# Substitutions in a minibinder directed at FliJ

The target was the flagellar protein FliJ from a Bdellovibrionales bacterium. Its binding site lay where the N-terminal loop and the beginning of the first helix met a helical stretch much later in the chain, a surface with nonpolar side chains set among many charged ones.

Target sequence: MKRFKFRLQKVLDFKETEKKERAQQLAQENQRLLSLEERMQAILEEQEVLGGIGDAVMTIEELCLTGDYKQRLQDELEQQREHILLAAKAVDEAREAYIEKTKETESLEAVKRRRKQEHLEEAKKKEKKQIDETVVQRHRFTKNNGG

Starting binder, 65 residues: LNISFLKGLKKSQLREMMFLFLYTIINDDDDDDDDDDDDDDDDDDDDEEEDREILQLFFSLISSS

The predicted pose of the binder on its target:
Amino acid sequence: MKRFKFRLQKVLDFKETEKKERAQQLAQENQRLLSLEERMQAILEEQEVLGGIGDAVMTIEELCLTGDYKQRLQDELEQQREHILLAAKAVDEAREAYIEKTKETESLEAVKRRRKQEHLEEAKKKEKKQIDETVVQRHRFTKNNGG
Amino acid sequence: LNISFLKGLKKSQLREMMFLFLYTIINDDDDDDDDDDDDDDDDDDDDEEEDREILQLFFSLISSS
Repeated sequence: MKRFKFRLQKVLDFKETEKKERAQQLAQENQRLLSLEERMQAILEEQEVLGGIGDAVMTIEELCLTGDYKQRLQDELEQQREHILLAAKAVDEAREAYIEKTKETESLEAVKRRRKQEHLEEAKKKEKKQIDETVVQRHRFTKNNGG
Repeated sequence: LNISFLKGLKKSQLREMMFLFLYTIINDDDDDDDDDDDDDDDDDDDDEEEDREILQLFFSLISSS
């Protein structure tokens, strides 16, 4: 029985490597987005803390320093929103690239499965044909000798 | 031979796969021969015929769309 050999296997292996590279890129972009989202959340929590300080009696110098710090936090928050939008787009692009490589590997896998099925059916037909030929030959032999 | 599963790919993807397949055929040497039961029958001729069929199907898919 001939072993199944998929003639496109080296192409499939190369495409699996490309798919793995795209998956790694997608994971990196997701981690970058998560880090930016965590920084934005930290800024929001710091703004809440500063909002609670407003009940304290403050000198003019303390009010100016606090106002400067609040403005810096607001500026950083708006910068983080922009960075998150750009990072989310990078995640989407990496995901689309991964999906395109997955389509390539899945299509090749489907071809491989069809070829393997055809190979198995051909082997079954060969085995049945050999068995049938053996039975016919033995019938011919017994008829000729018995006759 | 049914490679209709490849019809869902873009022409550029099909072209790339065809060139990769050609590369593997041209650089095919004896070290990719992993089937240890290469028993000197006519199966090697079938491989070459299958390779030609695969190439013809790639050309057909790229040309028809």

The binder reached this site with an N-terminal loop and two helices, joined by an aspartate-rich segment. All structures and binding effects here are model predictions, and experiments might show otherwise. Each variant was compared with the parent sequence, meaning the best design up to that point.

## 1. M17R and I54M

The M17R/I54M variant was predicted to bind far less tightly than the parent sequence, and it had no reliable docking position. Met17, in the binder's first helix, had rested against target Glu104 and Leu108, while Ile54, in the second, had lain against target Arg7 and Leu8. A charge beside Leu108 was plausibly costly, but the two substitutions could not be separated.

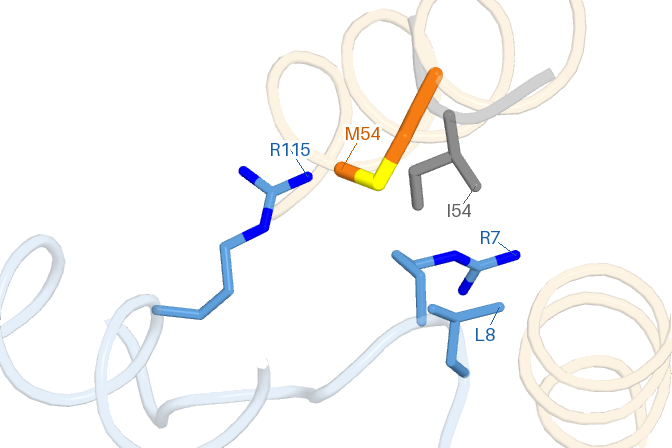
I54M overlaid on the parent's pose near target Arg7, Leu8 and Arg115, with the old side chain gray, the new one orange and target residues blue. In every panel, a dashed line is a polar contact in that particular model; some don't hold up in repeat predictions, and the text doesn't count them.

## 2. F21L

With F21L, the binder's modelled hold on the target was weaker. Phe21, in the first helix, had spanned target Arg7, Leu8 and Val11, whereas leucine reached only Leu8. Binder Met17 picked up Val11, but apparently did not make up for the broad aromatic ring.

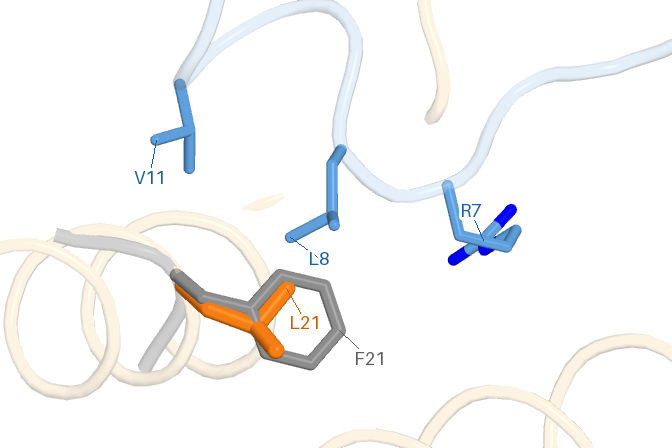
F21L with target Arg7, Leu8 and Val11.

## 3. N2S

Under N2S, the predicted interaction was essentially unaffected. Asn2, in the binder's N-terminal loop, had only grazed target Arg114 and Glu118, and serine settled against Arg114. This exchange of small polar residues at the rim was not kept.

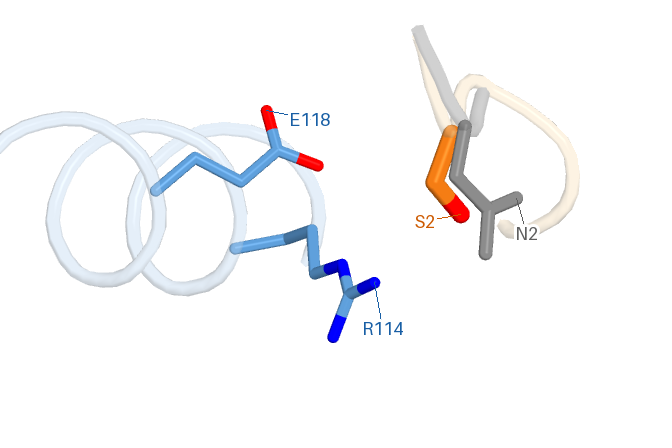
N2S with target Arg114 and Glu118.

## 4. E16R and E50Q

For E16R with E50Q, computed affinity fell sharply, and no dependable pose emerged. Glu16, in the binder's first helix, had formed a salt bridge with target Lys15, despite lying near target Glu18 and Glu104. Glu50, in the second helix, had touched target Arg7 and paired with Arg115. Both substitutions removed negative charge facing basic residues, so either could have contributed.

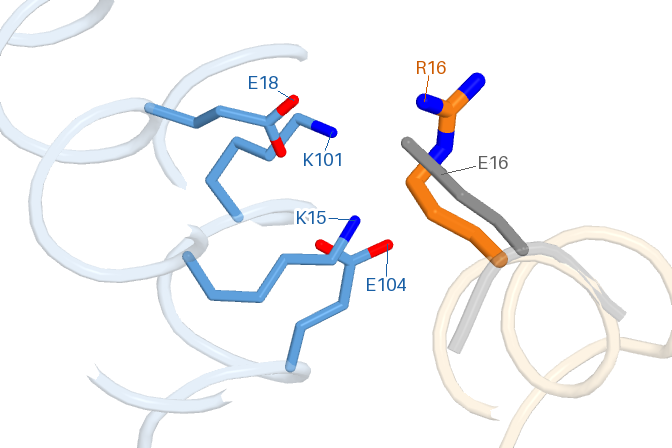
E16R overlaid on the parent's pose, with target Lys15, Glu18, Lys101 and Glu104.

## 5. K10Y

The K10Y variant was expected to bind much more weakly and could not be placed with confidence. The binder's Lys10, in the loop before the first helix, had only brushed target Glu100. Tyrosine gave up a charge complementary to that glutamate, but so marginal a contact did not explain the size of the loss.

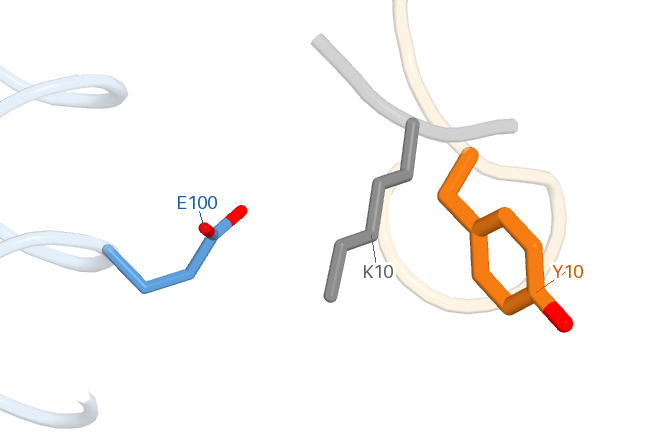
K10Y beside target Glu100.

## 6. I3V and E16A

With I3V and E16A, the predicted hold weakened. Ile3, in the binder's loop, had leaned on target Val111, and Glu16 had paired with target Lys15. Neither shorter replacement kept a persistent contact, so the cost could have come from lost packing, lost charge pairing or both.

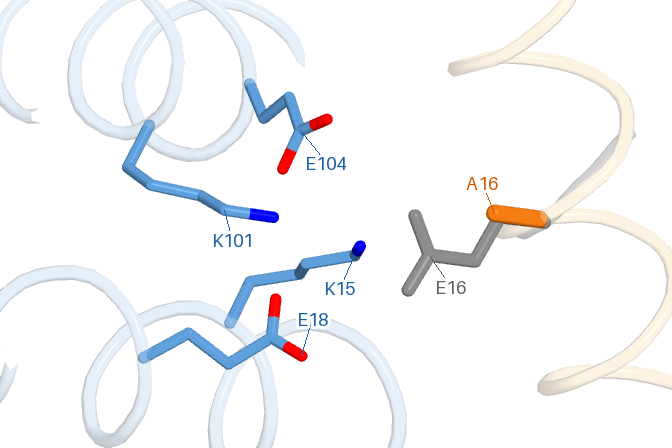
E16A with target Lys15, Glu18, Lys101 and Glu104.

## 7. L57Q

Under L57Q, the modelled interaction was more favourable, and this variant became the parent sequence. Neither leucine nor glutamine at this second-helix position made lasting contact with the target. Elsewhere, binder Leu1 gained packing against target Phe6, Leu8 and Val111. Binder Asp47 and Glu50 lost their salt bridges to target Arg7 and Arg115, respectively, and binder Ile54 left Leu8. The benefit therefore seemed indirect, perhaps through a better seating of the N-terminus.

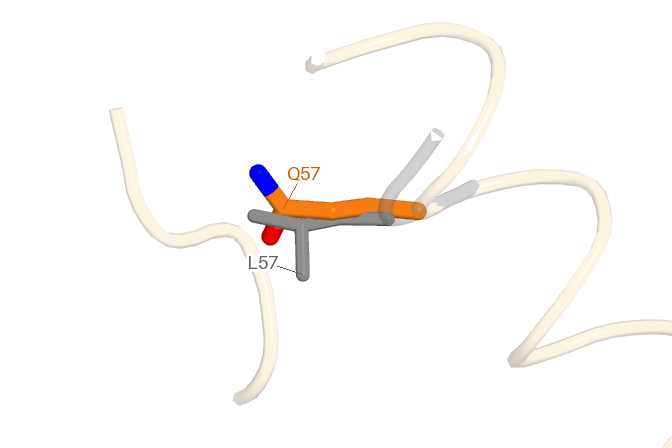
L57Q, with no target residue close enough to be drawn.

## 8. E16P and D28E

For E16P with D28E, predicted affinity dropped steeply, leaving no convincing pose. Both acids lay in the binder's first helix, Glu16 paired with target Lys15 and Asp28 with target Lys10. D28E conserved the charge, whereas proline removed both a charge and a backbone hydrogen-bond donor. Proline was thus the likelier cause, though it was not tested alone.

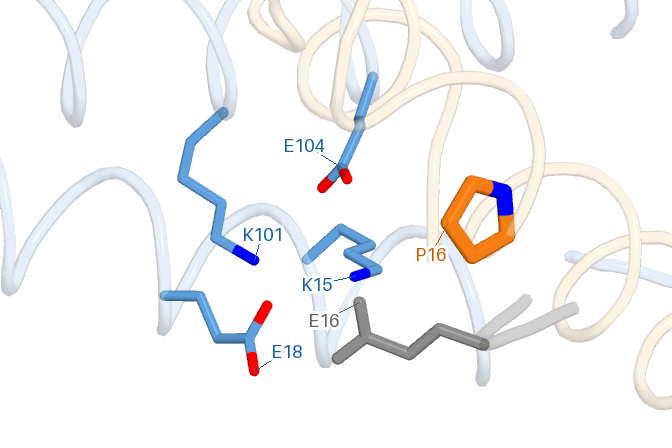
E16P overlaid on the parent's pose, with target Lys15, Glu18, Lys101 and Glu104.

## 9. D41A

The D41A variant was predicted to bind about as tightly as the parent sequence. Position 41, in the binder's acidic linker, had no regular target partner before or after. Binder Asp43 gained a salt bridge to target Lys2 without evident benefit, and the substitution was not retained.

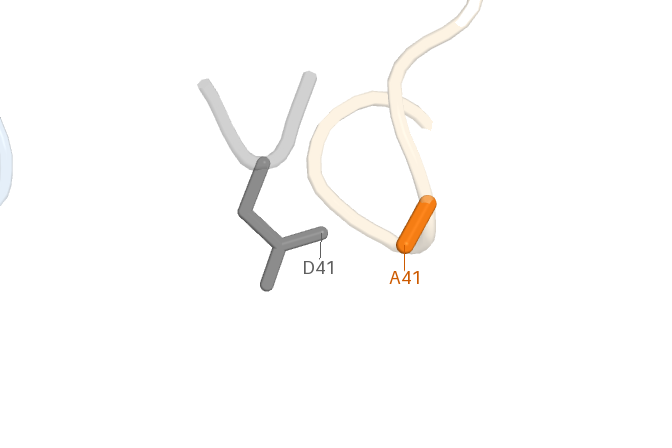
D41A, with the old binder overlaid on the new pose and no target residue near enough to be drawn.

## 10. D47N

With D47N, the computed hold was about the same, so the parent sequence stood. Asp47, in the binder's second helix, had by now paired with target Lys5, which the neutral asparagine scarcely reached. That salt bridge appeared to contribute little, as is common for exposed ion pairs.

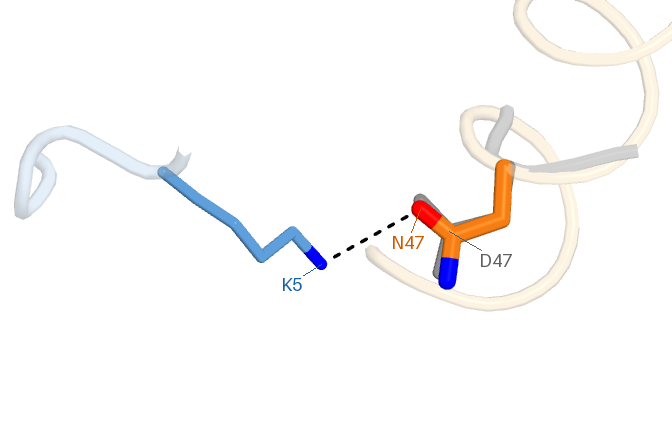
D47N beside target Lys5.

## 11. N2Y and D39Y

Under N2Y and D39Y, the predicted interaction was strongly disfavoured. Binder Asn2 had skimmed target Val111 and Arg114, whereas tyrosine pressed against target Leu8, Val111 and Arg115. Binder Leu1 lost target Phe6 and Leu8, and binder Phe5 shifted from target Ala110 toward Ser107 and Leu108. In the linker, Tyr39 lost the faint contact Asp39 had made with target Lys2. Tyr2 may have crowded Leu1 out of place, although its effect was not isolated.

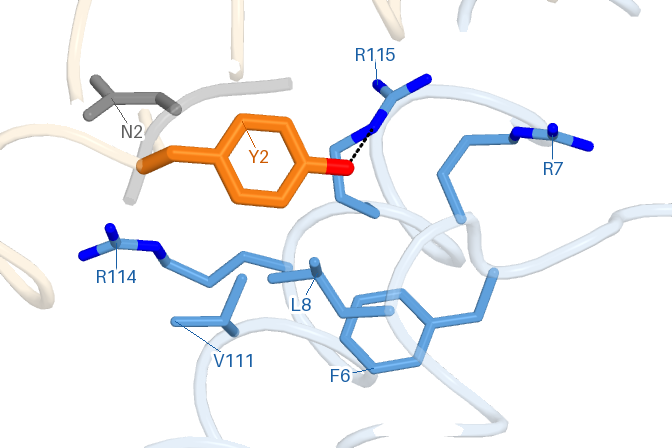
N2Y with target Phe6, Arg7, Leu8, Val111, Arg114 and Arg115.

## 12. L9R and E50D

For L9R with E50D, modelled affinity decreased greatly, and the docking became uncertain. Leu9, in the binder's loop, had lain across target Lys103, Glu104 and Ser107, and Glu50 against target Arg7. Arginine may have been repelled by Lys103, and aspartate may have been too short to preserve the Arg7 contact.

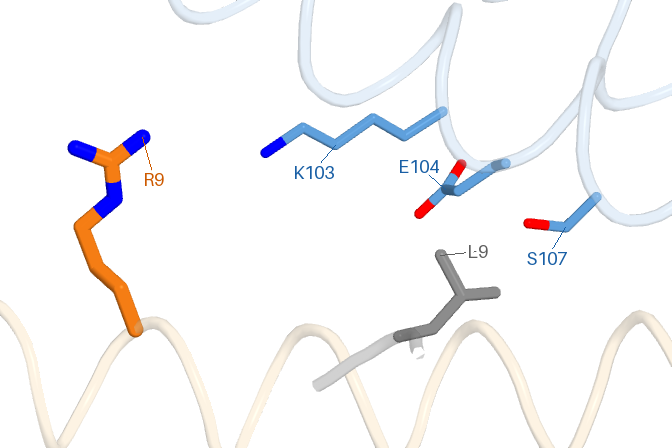
L9R overlaid on the parent's pose, with target Lys103, Glu104 and Ser107.

## 13. M17G

The M17G variant was predicted to bind far more weakly, with no trustworthy pose. Binder Met17 had filled the space among target Lys15, Glu104 and Leu108. Glycine would leave that space empty and could loosen the helix. Together with the earlier arginine variant, this suggested a need for a sizeable nonpolar side chain.

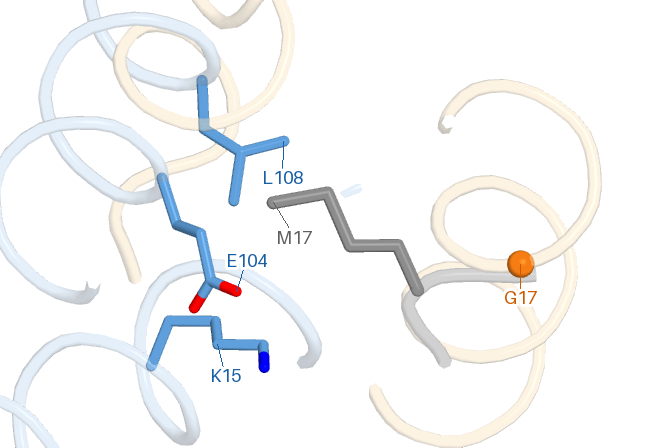
M17G overlaid on the parent's pose, with target Lys15, Glu104 and Leu108.

## 14. E16I

With E16I, the expected hold was much weaker, and no confident placement was found. Isoleucine could not replace the salt bridge from binder Glu16 to target Lys15. The earlier alanine variant had also lacked it yet still docked, so a branched, greasy side chain among charged residues probably carried an additional cost.

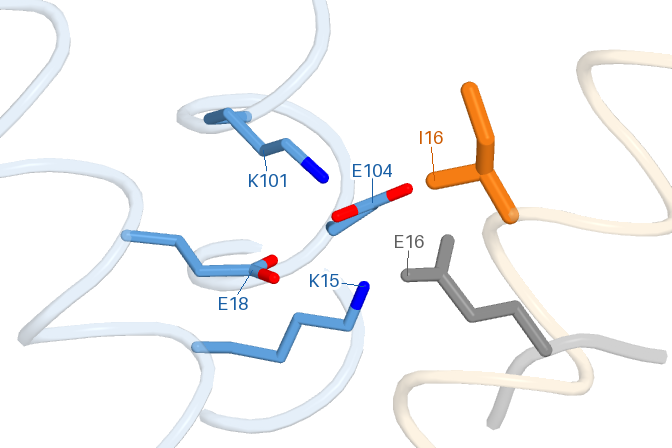
E16I overlaid on the parent's pose, with target Lys15, Glu18, Lys101 and Glu104.

## 15. L1F and F5W

Under L1F and F5W, the computed interaction was less favourable. Both enlarged loop residues kept their target partners: Phe6, Leu8, Val111 and Arg115 for position 1, and Ala110, Val111 and Arg114 for position 5. Binder Phe21 lost target Arg7, while binder Asp47 and Glu50 regained their salt bridges to Arg7 and Arg115. The added bulk seemed to shift the interface without improving its fit.

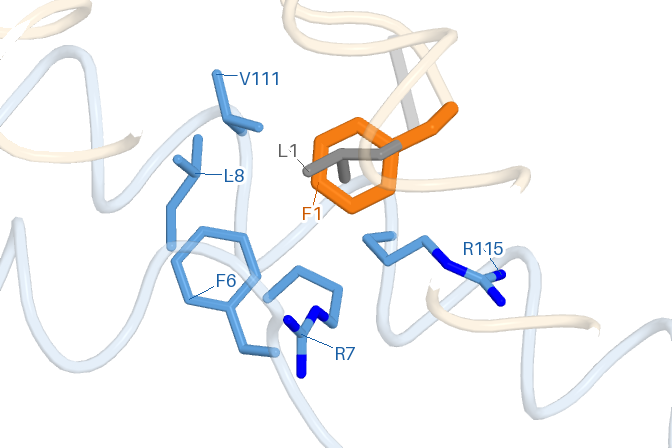
L1F with target Phe6, Arg7, Leu8, Val111 and Arg115.

## 16. F5P and D28E

For F5P with D28E, predicted affinity increased, and both were carried into the new parent sequence. Binder Pro5 kept phenylalanine's contacts with target Ala110, Val111 and Arg114, while Glu28 paired with target Arg7 instead of target Lys10. Binder Ser4 gained a hydrogen bond to target Arg114, binder Lys10 formed a salt bridge with target Glu100, and binder Gln13 packed against that glutamate. Binder Met17 lost target Lys15. Proline may have stiffened the loop, and the longer acid may have suited Arg7, but neither could be credited alone.

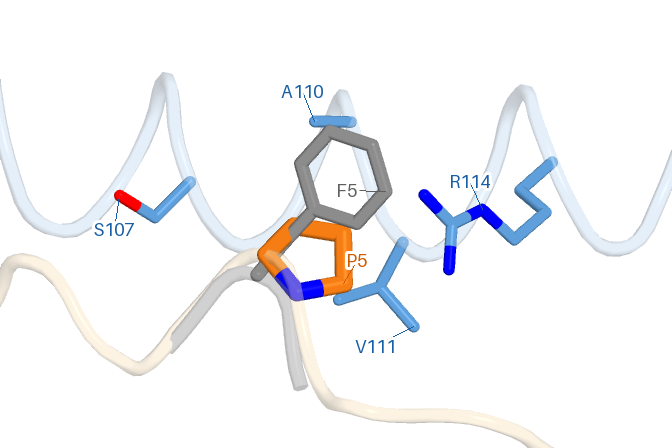
F5P with target Ser107, Ala110, Val111 and Arg114.

## 17. D42A and D47N

The D42A/D47N variant was predicted to bind about as well as the parent sequence and was not adopted. Linker position 42 stayed clear of the target, and binder Asn47 gave up the salt bridge to target Lys5. Once again, that pairing looked dispensable.

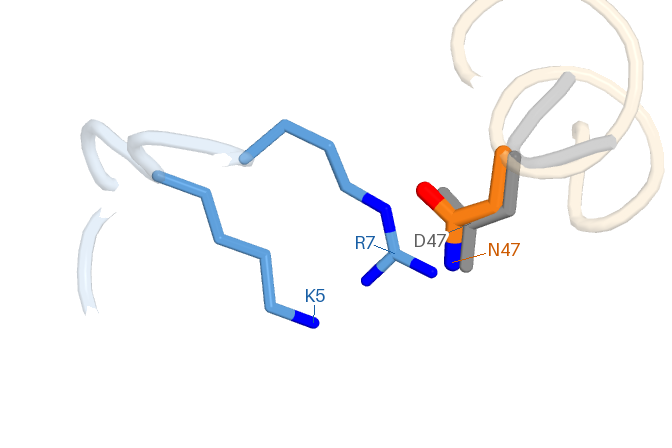
D47N with target Lys5 and Arg7.

## 18. F21Y and D46A

With F21Y and D46A, the modelled hold slackened. Binder Tyr21 kept target Leu8 and Val11 but lost Arg7, while position 46, in the second helix, had no stable contact either way. Binder Lys10 and Gln13 also lost their salt bridge and packing, respectively, with target Glu100, and binder Glu16 lost a salt bridge to target Lys101. The added hydroxyl may have fitted poorly, though an indirect effect of D46A remained possible.

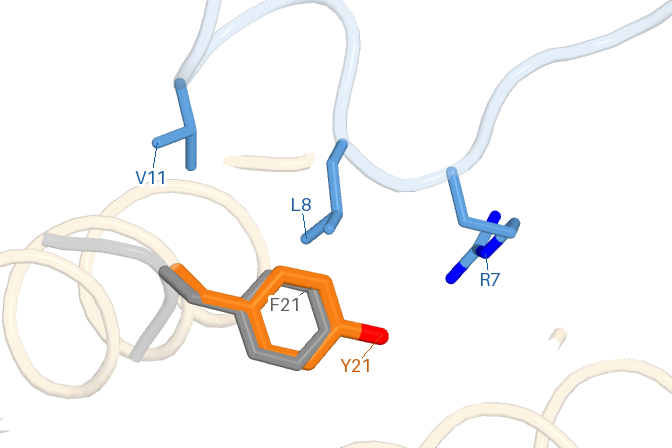
F21Y with target Arg7, Leu8 and Val11.

## 19. S4A and I25P

Under S4A and I25P, the predicted interaction was disfavoured. Alanine in the binder's loop could not make Ser4's hydrogen bond to target Arg114. Position 25 only skirted the target, at Arg7 before and Lys10 after, but proline may have distorted the first helix. In keeping with that, binder Phe21 lost target Val11 and binder Glu28 lost target Arg7. The separate costs were unresolved.

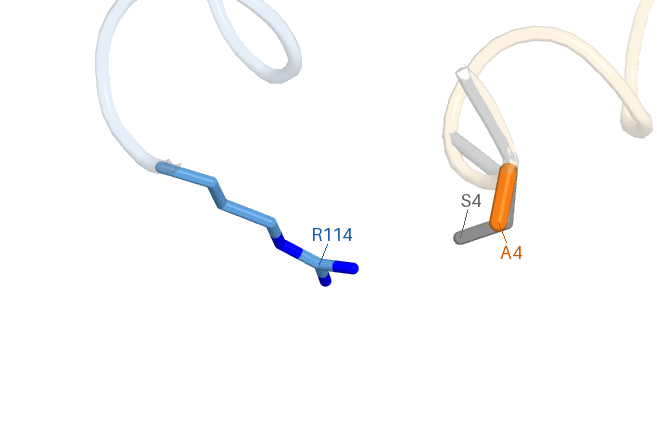
S4A beside target Arg114.

## The final design and what FliJ wants

The best design was variant 16, carrying F5P, D28E and L57Q. It had a confidently modelled interface and was predicted to bind far better than the starting binder.

Final sequence: LNISPLKGLKKSQLREMMFLFLYTIINEDDDDDDDDDDDDDDDDDDDEEEDREILQQFFSLISSS

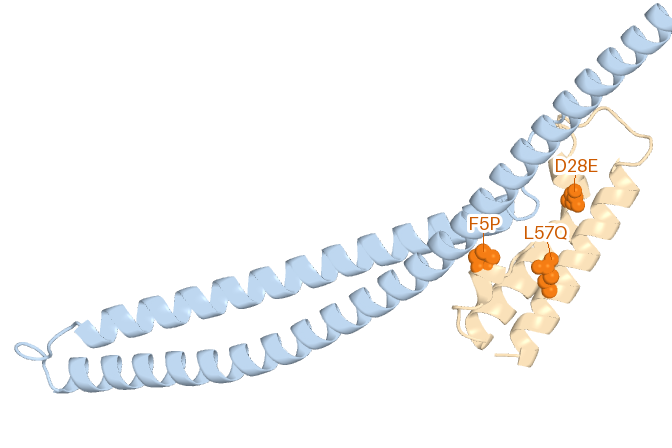
The final complex, with the target pale blue, the binder pale orange and side chains that differ from the start as orange spheres.

The predictions favoured nonpolar side chains that fitted closely. In the binder's loop, Leu1, Pro5 and the unvaried Leu6 gathered around target Val111, with Leu9 beside target Ser107. In the first helix, they favoured methionine at 17 against target Leu108 and phenylalanine at 21 over target Arg7, Leu8 and Val11.

Around that core, the preferred design had complementary polar groups: binder Ser4 for target Arg114, binder Lys10 and Gln13 for target Glu100, binder Glu16 for target Lys15 and Lys101, and binder Glu28 and Asp51 for target Arg7. Glutamine was favoured over leucine at position 57, away from the target, while the binder's charges at 41, 42 and 47 mattered little.

The predictions argued against replacing binder Lys10, Glu16, Met17 or Phe21 with any of the residues tried. Less certainly, because the substitutions came in pairs, they also discouraged larger aromatics at the N-terminus, arginine at position 9 and proline within the first helix.